The surface that this nanobody covered on its target, a tail-completion protein from an unclassified member of the Caudoviricetes, had two parts. One was a helix that presented mostly hydrophobic side chains. The other was the long loop that followed it, rich in acidic residues and offering backbone groups for hydrogen bonding.

The target sequence was: MTPNEARAAIILRVLSVGSIPDDQIDFDNGETFNVPSTDVNIWARVSIRFNARNRVSLGGRAVNRKYTRVGIATMQVFTPVTNGEYLNDLTCAEYEAALTDLADDRPLYYGGVPSGGDIRIDTVGRDGAWYQQNIVIPFFVDQQICGSPV

The starting nanobody was: QVQLQESGGGLVQPGGSLRLSCAASGFISNFRYMSWVRQAPGEGREWVSYIRISDGTTYYADSVKGRFTIARDNVKNTLYLLMDSLKSDDTAVYYCARTYPLYLDGELIVYPLVWGQGTQVTVSS

In silico complex, binder last:
């Protein structure tokens, strides 16, 4: 799986959870997004960062080399500062649970020992009109170069 | 999870018209995109049309542009495909889907998230 394919797959996995309306999630993928007014109950922003690539294949041949790429997806979850803390907690827990269930899904999988951590929820607190929490999602991508595409 | 159910398929002569419907068990207003996808016998699935639910912007495959019309009704939670000027090549199982179109390396790929069961459309004389 290439980095571009992994980015697409992460977007699709977030959409599959369904706890936040699709139009209230900013994927930072070139589509226009306007920050909602506080009349909406919830919105989010997903950012995806790729880190180092590690070779895991045996032997010296260039064909069929296997790599594992490590990255972090961060989902910023926003609810109104006035009374949105409970909804924020529930929504973050739904995404954490759903993504934890996908931990063994190859070639793209979440959490686990190689990243040094599990999915976690970091409370940011009040940011202007919004209460914010971050879902920090370590992920792994298996990549084979000069061989069979998947 | 939202369930999708297609209806309105059938047998029609070339040049005829059909209207397909897709009923959703939940609010389609929560989706960003929905689509119609078809599968001819012995072939892969091919996207036909998709719509952005929020503003009603429509997109069509070149093979159906000008003949097919996609529409949604957010109140009734229903997606429609109006098919005019039908050809024998339009014979397929038609699926309603919640989808997300993405460009990968300059190619448009319409990714399915949820599928309906499909409805058969047969165009024959």
């Amino acid at each position: 799986m290439t980095p571009n394919e992994a980015r697409a797959a992460i977007i699709l996995r977030v959409l599959s959870v369904g706890s936040i309306p699709d139009d209230q999630i900013d994927f930072d993928n070139g589509e226009t997004f306007n920050v909602p007014s506080t009349d909406v109950n919830i919105w989010a922003r997903v950012s995806i960062r790729f880190n180092a690539r590690n070779r895991v294949s045996l032997g010296g041949r260039a064909v069929n080399r296997k790599y594992t790429r490590v990255g972090i997806a961060t989902m910023q979850v926003f609810t109104p500062v006035t009374n949105g803390e409970y909804l924020n907690d529930l929504t973050c827990a739904e995404y954490e649970a759903a993504l934890t269930d996908l931990a063994d899904d190859r070639p793209l999988y979440y959490g686990g020992v190689p990243s040094g951590g599990d999915i976690r929820i970091d409370t940011v607190g009040r940011d202007g009109a919004w209460y914010q929490q971050n879902i920090v999602i370590p992920f792994f991508v298996d990549q084979q170069i000069c061989g069979s595409p998947v | 999870q939202v369930q999708l159910q297609e209806s309105g398929g059938g047998l029609v002569q070339p040049g005829g018209s059909l209207r397909l419907s897709c009923a959703a068990s939940g609010f389609i207003s929560n989706f960003r995109y929905m689509s119609w996808v078809r599968q001819a016998p012995g072939e892969g699935r091919e996207w036909v049309s998709y719509i952005r639910i929020s503003d009603g912007t429509t997109y069509y495959a070149d093979s159906v542009k000008g003949r097919f019309t996609i529409a949604r009704d957010n109140v009734k939670n229903t997606l429609y495909l109006l098919m005019d000027s039908l050809k024998s090549d339009d014979t397929a199982v038609y699926y309603c889907a919640r989808t997300y179109p993405l460009y990968l390396d300059g190619e448009l790929i319409v990714y399915p998230l949820v599928w309906g069961q499909g409805t058969q459309v047969t165009v024959s004389s």

All structures and binding outcomes here were predicted by computer, and none came from an assay. Residues are numbered sequentially along each chain, without an antibody numbering scheme.

At the start, the binder's CDR3 lay along the helix, from target Asn4 to Leu15, while CDR1 and CDR2 faced the loop around target Asp22, Asp23 and Glu31. Each round mutated the running best and compared the variant with it, and mutations were kept only if it ranked higher.

## Round 1: Phe31 to Arg

Binder Phe31, in CDR1, only grazed target Asp22 before it was mutated to Arg. The variant ranked lower than the starting design and could not be placed reliably on the target. A positive charge near an acidic loop looked attractive, but the phenyl ring may have been supporting the shape of CDR1.

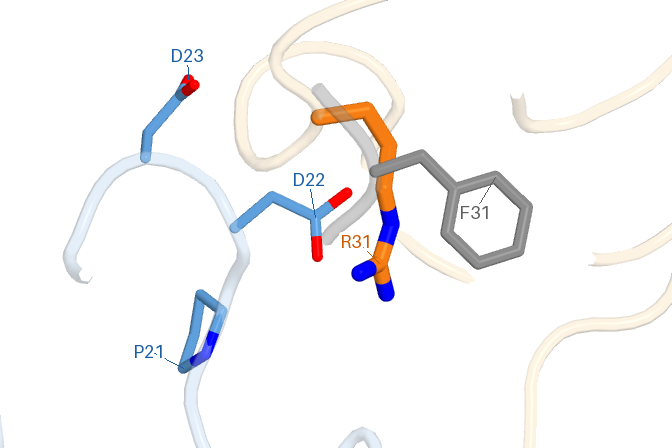
Phe31 to Arg beside target Pro21, Asp22 and Asp23, with the old side chain gray, the new one orange and target residues blue. Each close-up shows one of several predicted models, with close polar atoms joined by dashes; a bond that most other predictions lack is treated as absent in the text.

## Round 2: Arg98 to Tyr

In CDR3, Arg98 formed a salt bridge with target Asp22 and a hydrogen bond to the backbone of target Leu15. With Tyr in its place, the design ranked far lower, and no dependable binding geometry emerged. Arginine had linked the helix and the loop, a job that an uncharged, rigid ring probably could not take over.

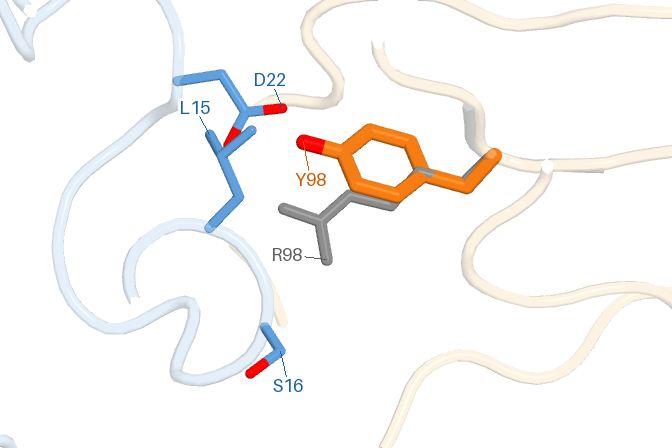
Arg98 to Tyr, laid onto the earlier design's pose, near target Leu15, Ser16 and Asp22.

## Round 3: Ser54 to Glu

Ser54 in CDR2, which hydrogen-bonded to target Asp23, became Glu. The ranking was essentially unchanged, so the starting design remained the running best. The new carboxylate sat close to the like charge of Asp23, and the contacts did not explain why that was tolerated.

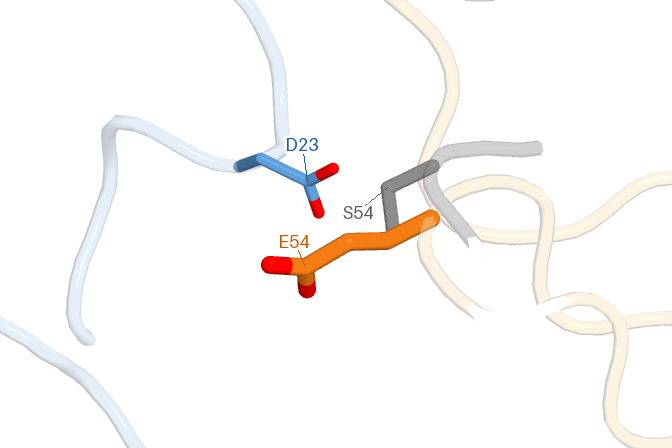
Ser54 to Glu next to target Asp23.

## Round 4: Tyr33 to Arg and Ser54 to Thr

Two binder residues changed together: Tyr33, hydrogen-bonded to target Glu31, became Arg, and Ser54, hydrogen-bonded to target Asp23, became Thr. This pair ranked far lower and left the binder's position uncertain. Losing the tyrosine's ring and well-placed hydroxyl was a plausible cause, but neither mutation was tested alone.

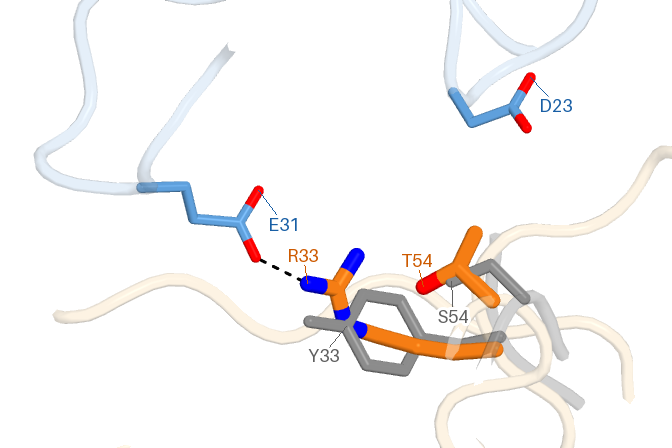
Tyr33 to Arg and Ser54 to Thr, with target Asp23 and Glu31.

## Round 5: Leu104 to Lys

Leu104 in CDR3 rested against target Asn4 and Glu5 at the beginning of the helix. Mutating it to Lys gave a variant that ranked lower. The modelled complex was too uncertain to show any pairing with Glu5, and the position may have suited a hydrophobic side chain better than a flexible, charged one.

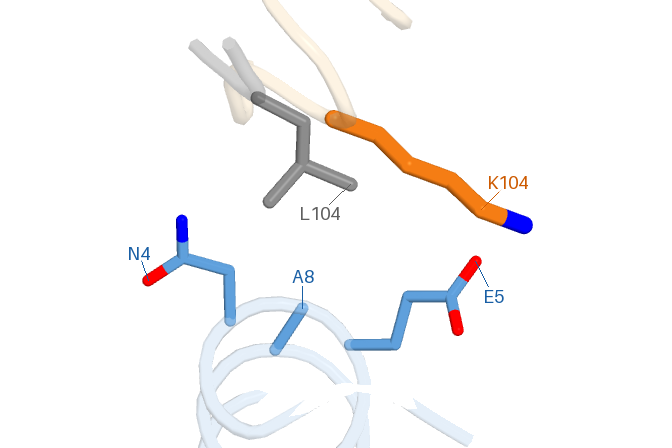
Leu104 to Lys near target Asn4, Glu5 and Ala8.

## Round 6: Asn30 to Trp and Leu104 to Ile

Binder Asn30, which touched target Pro21 and shared a backbone hydrogen bond with Asp22, became Trp. In the same round, binder Leu104, against target Asn4 and Glu5, became Ile. The combination ranked higher and became the running best.

Trp30 kept both earlier contacts and also reached target Ile20, while Ile104 touched only Asn4. The broad indole ring probably covered more of the loop's nonpolar surface, although this round alone could not divide the credit.

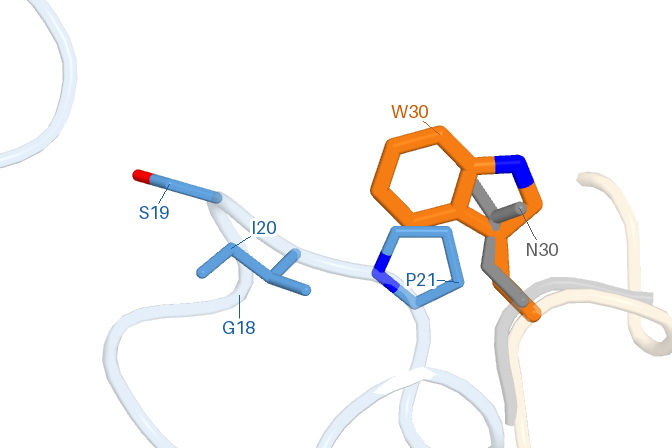
Asn30 to Trp beside target Gly18, Ser19, Ile20 and Pro21.

## Round 7: Ser54 to Asn

Binder Ser54, still hydrogen-bonded to target Asp23, was now mutated to Asn. The design ranked higher, and Asn54 was carried forward with Trp30 and Ile104. It preserved the hydrogen bond and also pressed against Asp23. A neutral amide, longer than serine and able to donate a hydrogen bond as glutamate's carboxylate could not, seemed to fit this aspartate more closely.

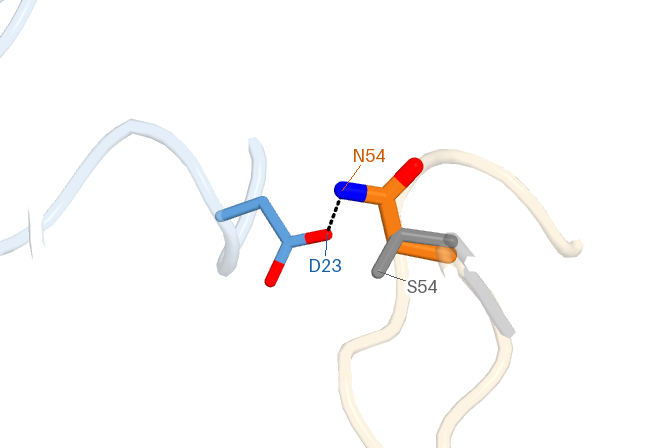
Ser54 to Asn next to target Asp23.

## Round 8: Tyr111 to Phe

Tyr111 in CDR3 lay across target Ala8 and Leu12, and the mutation to Phe removed only its hydroxyl. The result ranked lower than the running best.

Phe111 touched Leu12 alone. Elsewhere, binder Arg32 lost its packing against target Asp23, and binder Ile104 lost target Asn4. A new hydrogen bond from binder Tyr100 to target Asn29 and a contact between binder Leu102 and target Leu12 apparently did not compensate. The hydroxyl may have helped seat CDR3 on the helix.

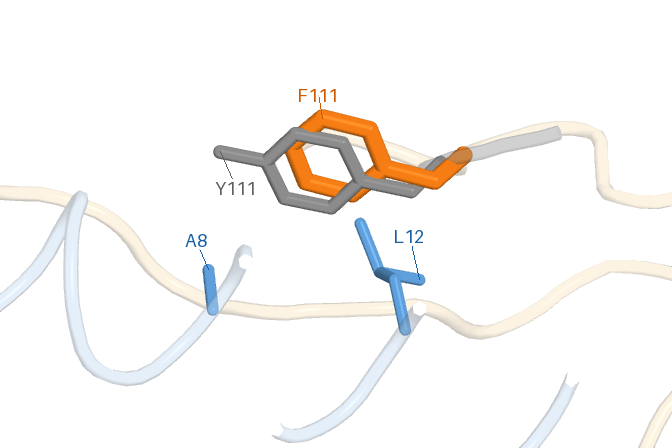
Tyr111 to Phe against target Ala8 and Leu12.

## Round 9: Trp30 to Asn

Binder Trp30, which covered target Ile20 and Pro21, was returned to Asn, with Ile104 and Asn54 left in place. This reversal ranked lower, so tryptophan stayed. Asn30 held on to Pro21 and the backbone bond with target Asp22 but no longer reached Ile20. The comparison showed that Trp30 contributed in its own right, probably through its wider contact with the loop.

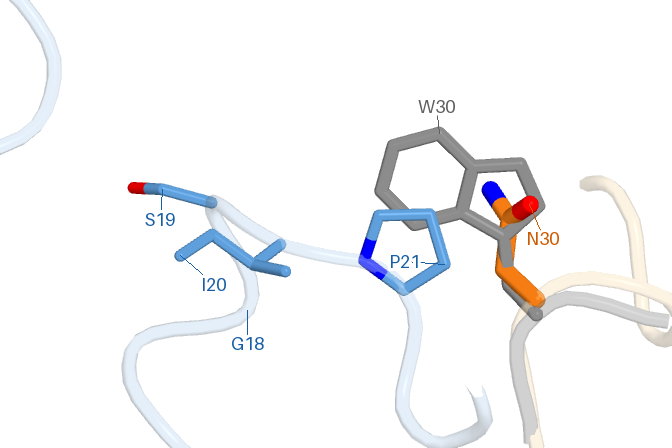
Trp30 to Asn beside target Gly18, Ser19, Ile20 and Pro21.

## Round 10: Arg98 to Trp

Tryptophan was next placed at binder position 98, where arginine joined target Asp22 to the backbone of Leu15. The variant ranked far lower, with no trustworthy placement on the target. As with tyrosine, aromatic bulk appeared to be no substitute for a charged group able to donate several hydrogen bonds.

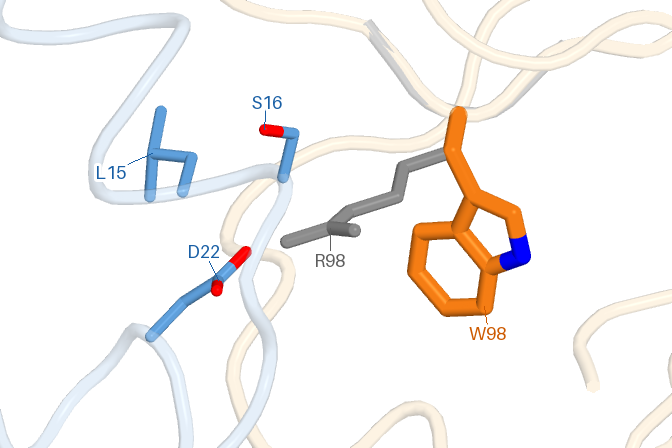
Arg98 to Trp, laid onto the earlier design's pose, near target Leu15, Ser16 and Asp22.

## Round 11: Asp55 to Ser

Asp55 in CDR2, which had no consistent contact with the target, was mutated to Ser. This variant ranked higher and took over as the running best. Ser55 made no lasting contact either, so direct interactions did not account for the gain. One possibility was that removing a negative charge eased longer-range repulsion from the target's acidic loop.

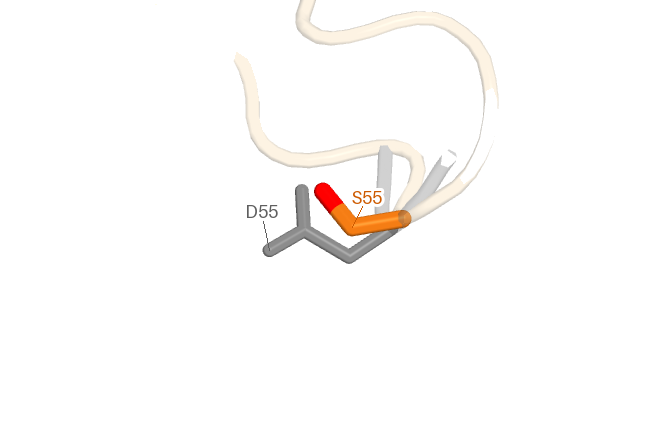
Asp55 to Ser, with no target residue close enough to be drawn.

## Round 12: Trp30 to Leu and Phe31 to Leu

Two CDR1 neighbors both became Leu: Trp30, which lay on target Ile20 and Pro21, and Phe31, which brushed target Asp22. The double mutant ranked far lower.

Leu30 kept Pro21 but lost Ile20, and its backbone hydrogen bond moved from target Asp22 to Asp23. Leu31 still only skimmed Asp22. The change of partner suggested that CDR1 had shifted without its two aromatic rings, though the loss could not be assigned to either mutation.

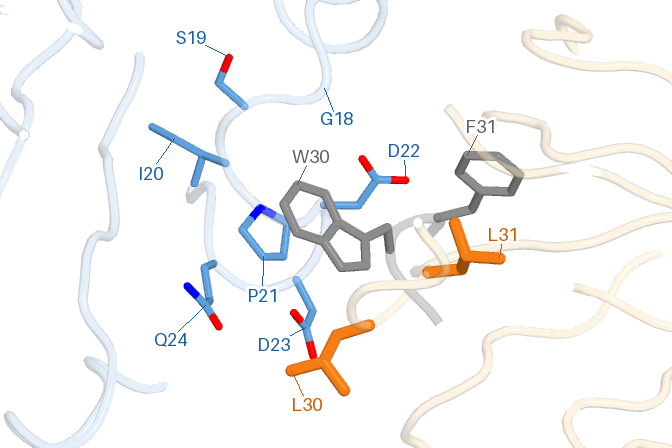
Trp30 to Leu and Phe31 to Leu along the target loop from Gly18 to Gln24.

## Round 13: Trp30 to Gly

Mutating binder Trp30 to Gly removed the whole side chain that met target Ile20 and Pro21. The design ranked lower. At this position only the backbone hydrogen bond with target Asp22 survived, so lost packing was the likely cost, perhaps together with a more flexible CDR1.

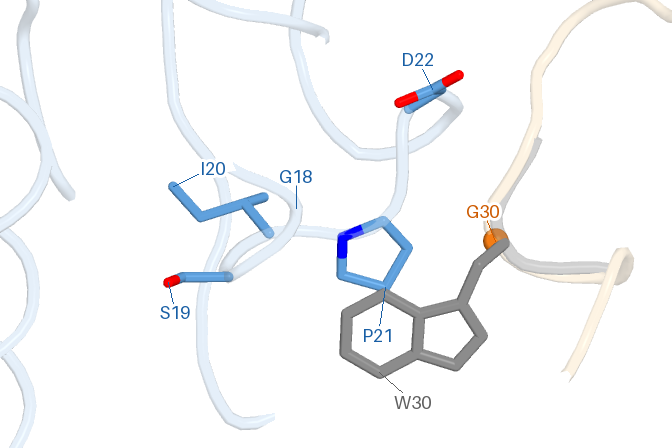
Trp30 to Gly beside the target loop from Gly18 to Asp22.

## Round 14: Trp30 to Arg

The same tryptophan, resting on target Ile20 and Pro21, was then exchanged for Arg. The two designs ranked about level, and the running best kept Trp30.

Arg30 gave up Ile20 but retained Pro21 and the backbone bond with Asp22, and it added hydrogen bonds to the backbone of target Gly18 and Ser19. These polar contacts seemed to offset the lost packing. What Trp and Arg shared, and Asn, Leu and Gly lacked, was a hold on the stretch of loop before Pro21.

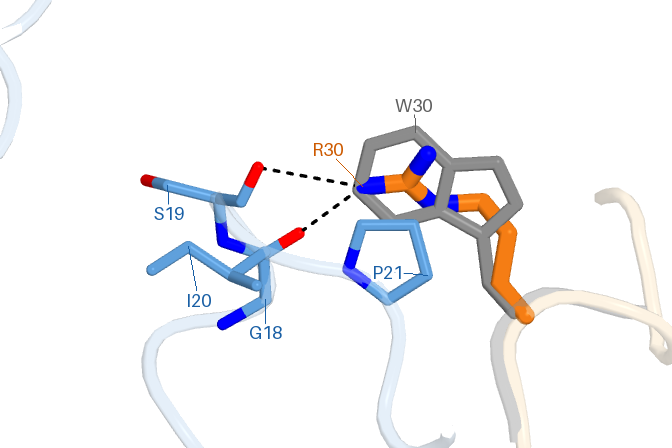
Trp30 to Arg beside target Gly18, Ser19, Ile20 and Pro21.

## Round 15: Arg98 to Val and Tyr100 to Lys

In CDR3, Arg98, the partner of target Leu15 and Asp22, became Val. Alongside it, Tyr100, which leaned on target Ile11 and Leu15 and hydrogen-bonded to Glu31, became Lys. Together they ranked far lower, and no convincing complex was predicted.

Both original residues had spanned helix and loop, and the replacements probably could not. Since other changes at Arg98 had been very costly by themselves, this round did not establish how much Tyr100 mattered.

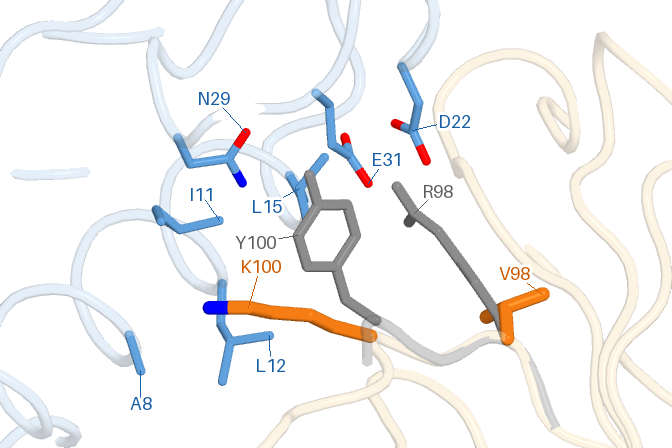
Arg98 to Val and Tyr100 to Lys, laid onto the earlier design's pose, with target residues including Ile11, Leu15, Asp22 and Glu31.

## Round 16: Arg32 to Asn

Arg32 in CDR1 formed salt bridges with target Asp23 and Glu31, hydrogen-bonded to the backbone of Asp22 and Ile25, and lay against Asp22, Asp23 and Phe27. When it was mutated to Asn, the design ranked far lower.

Asn32 still contacted Asp22 and Asp23, but both salt bridges disappeared, as did the contacts with Ile25 and Phe27. Target Glu31 gained a salt bridge with binder Arg52 while losing its hydrogen bond with binder Tyr100. The short, neutral amide presumably lacked both the reach and the charge to engage the whole loop.

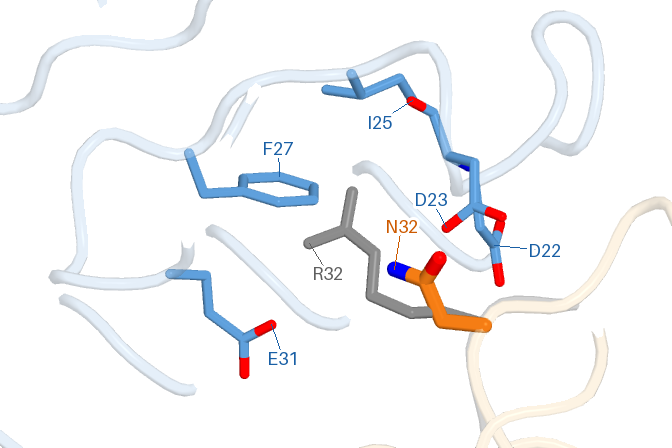
Arg32 to Asn among target Asp22, Asp23, Ile25, Phe27 and Glu31.

## Round 17: Tyr111 to Val

Binder Tyr111, spanning target Ala8 and Leu12, was mutated to the small, branched Val. This variant ranked far lower than the running best. Val111 touched only Leu12, which binder Leu102 now contacted as well. Phenylalanine had also lost Ala8, at less cost, which suggested that both the ring and its hydroxyl were useful here.

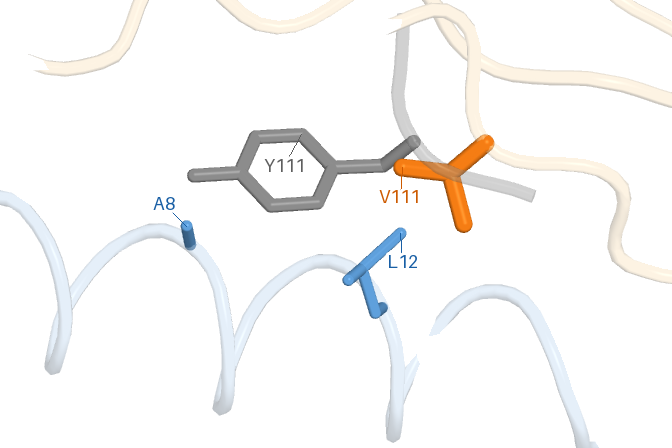
Tyr111 to Val against target Ala8 and Leu12.

## What the predictions favored

The best design overall came from round 11 and carried Asn30 to Trp, Ser54 to Asn, Asp55 to Ser and Leu104 to Ile. It ranked far higher than the start, and its interface was predicted with moderate confidence.

Its sequence was: QVQLQESGGGLVQPGGSLRLSCAASGFISWFRYMSWVRQAPGEGREWVSYIRINSGTTYYADSVKGRFTIARDNVKNTLYLLMDSLKSDDTAVYYCARTYPLYIDGELIVYPLVWGQGTQVTVSS

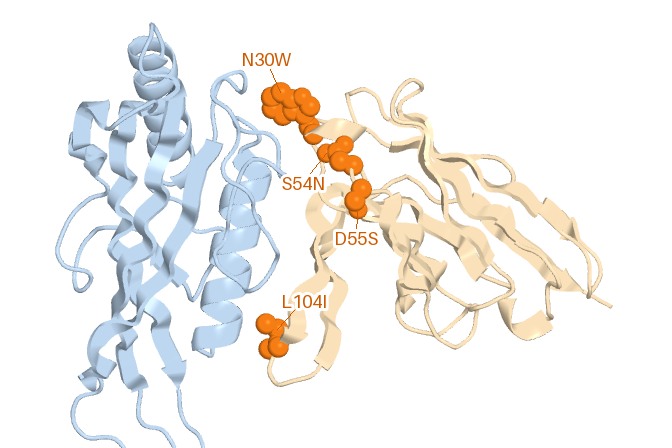
The whole final complex, with the target pale blue, the binder pale orange and the side chains that differ from the start as orange spheres.

Against the target's acidic loop, the predictions favored arginine at binder positions 32 and 98, where it paired with carboxylates and also hydrogen-bonded to backbone. Position 30 called for a long side chain, with Trp and Arg about equal. In CDR2, the neutral Asn54 and Ser55 were preferred. On the target helix, binder Tyr111 outranked both replacements, within a largely hydrophobic face formed with Tyr100, Leu102, Ile104 and Leu113. Binder Tyr33 and Tyr100 both hydrogen-bonded to target Glu31, though their individual worth, like that of Ile over Leu at 104, was never isolated.

The changes to avoid were replacing either key arginine, shrinking positions 30 or 111, and putting positive charges in place of the hydrophobic residues at 31 or 104. Acidic as this surface was, predicted binding tolerated or rewarded a positive side chain where it could reach specific partners.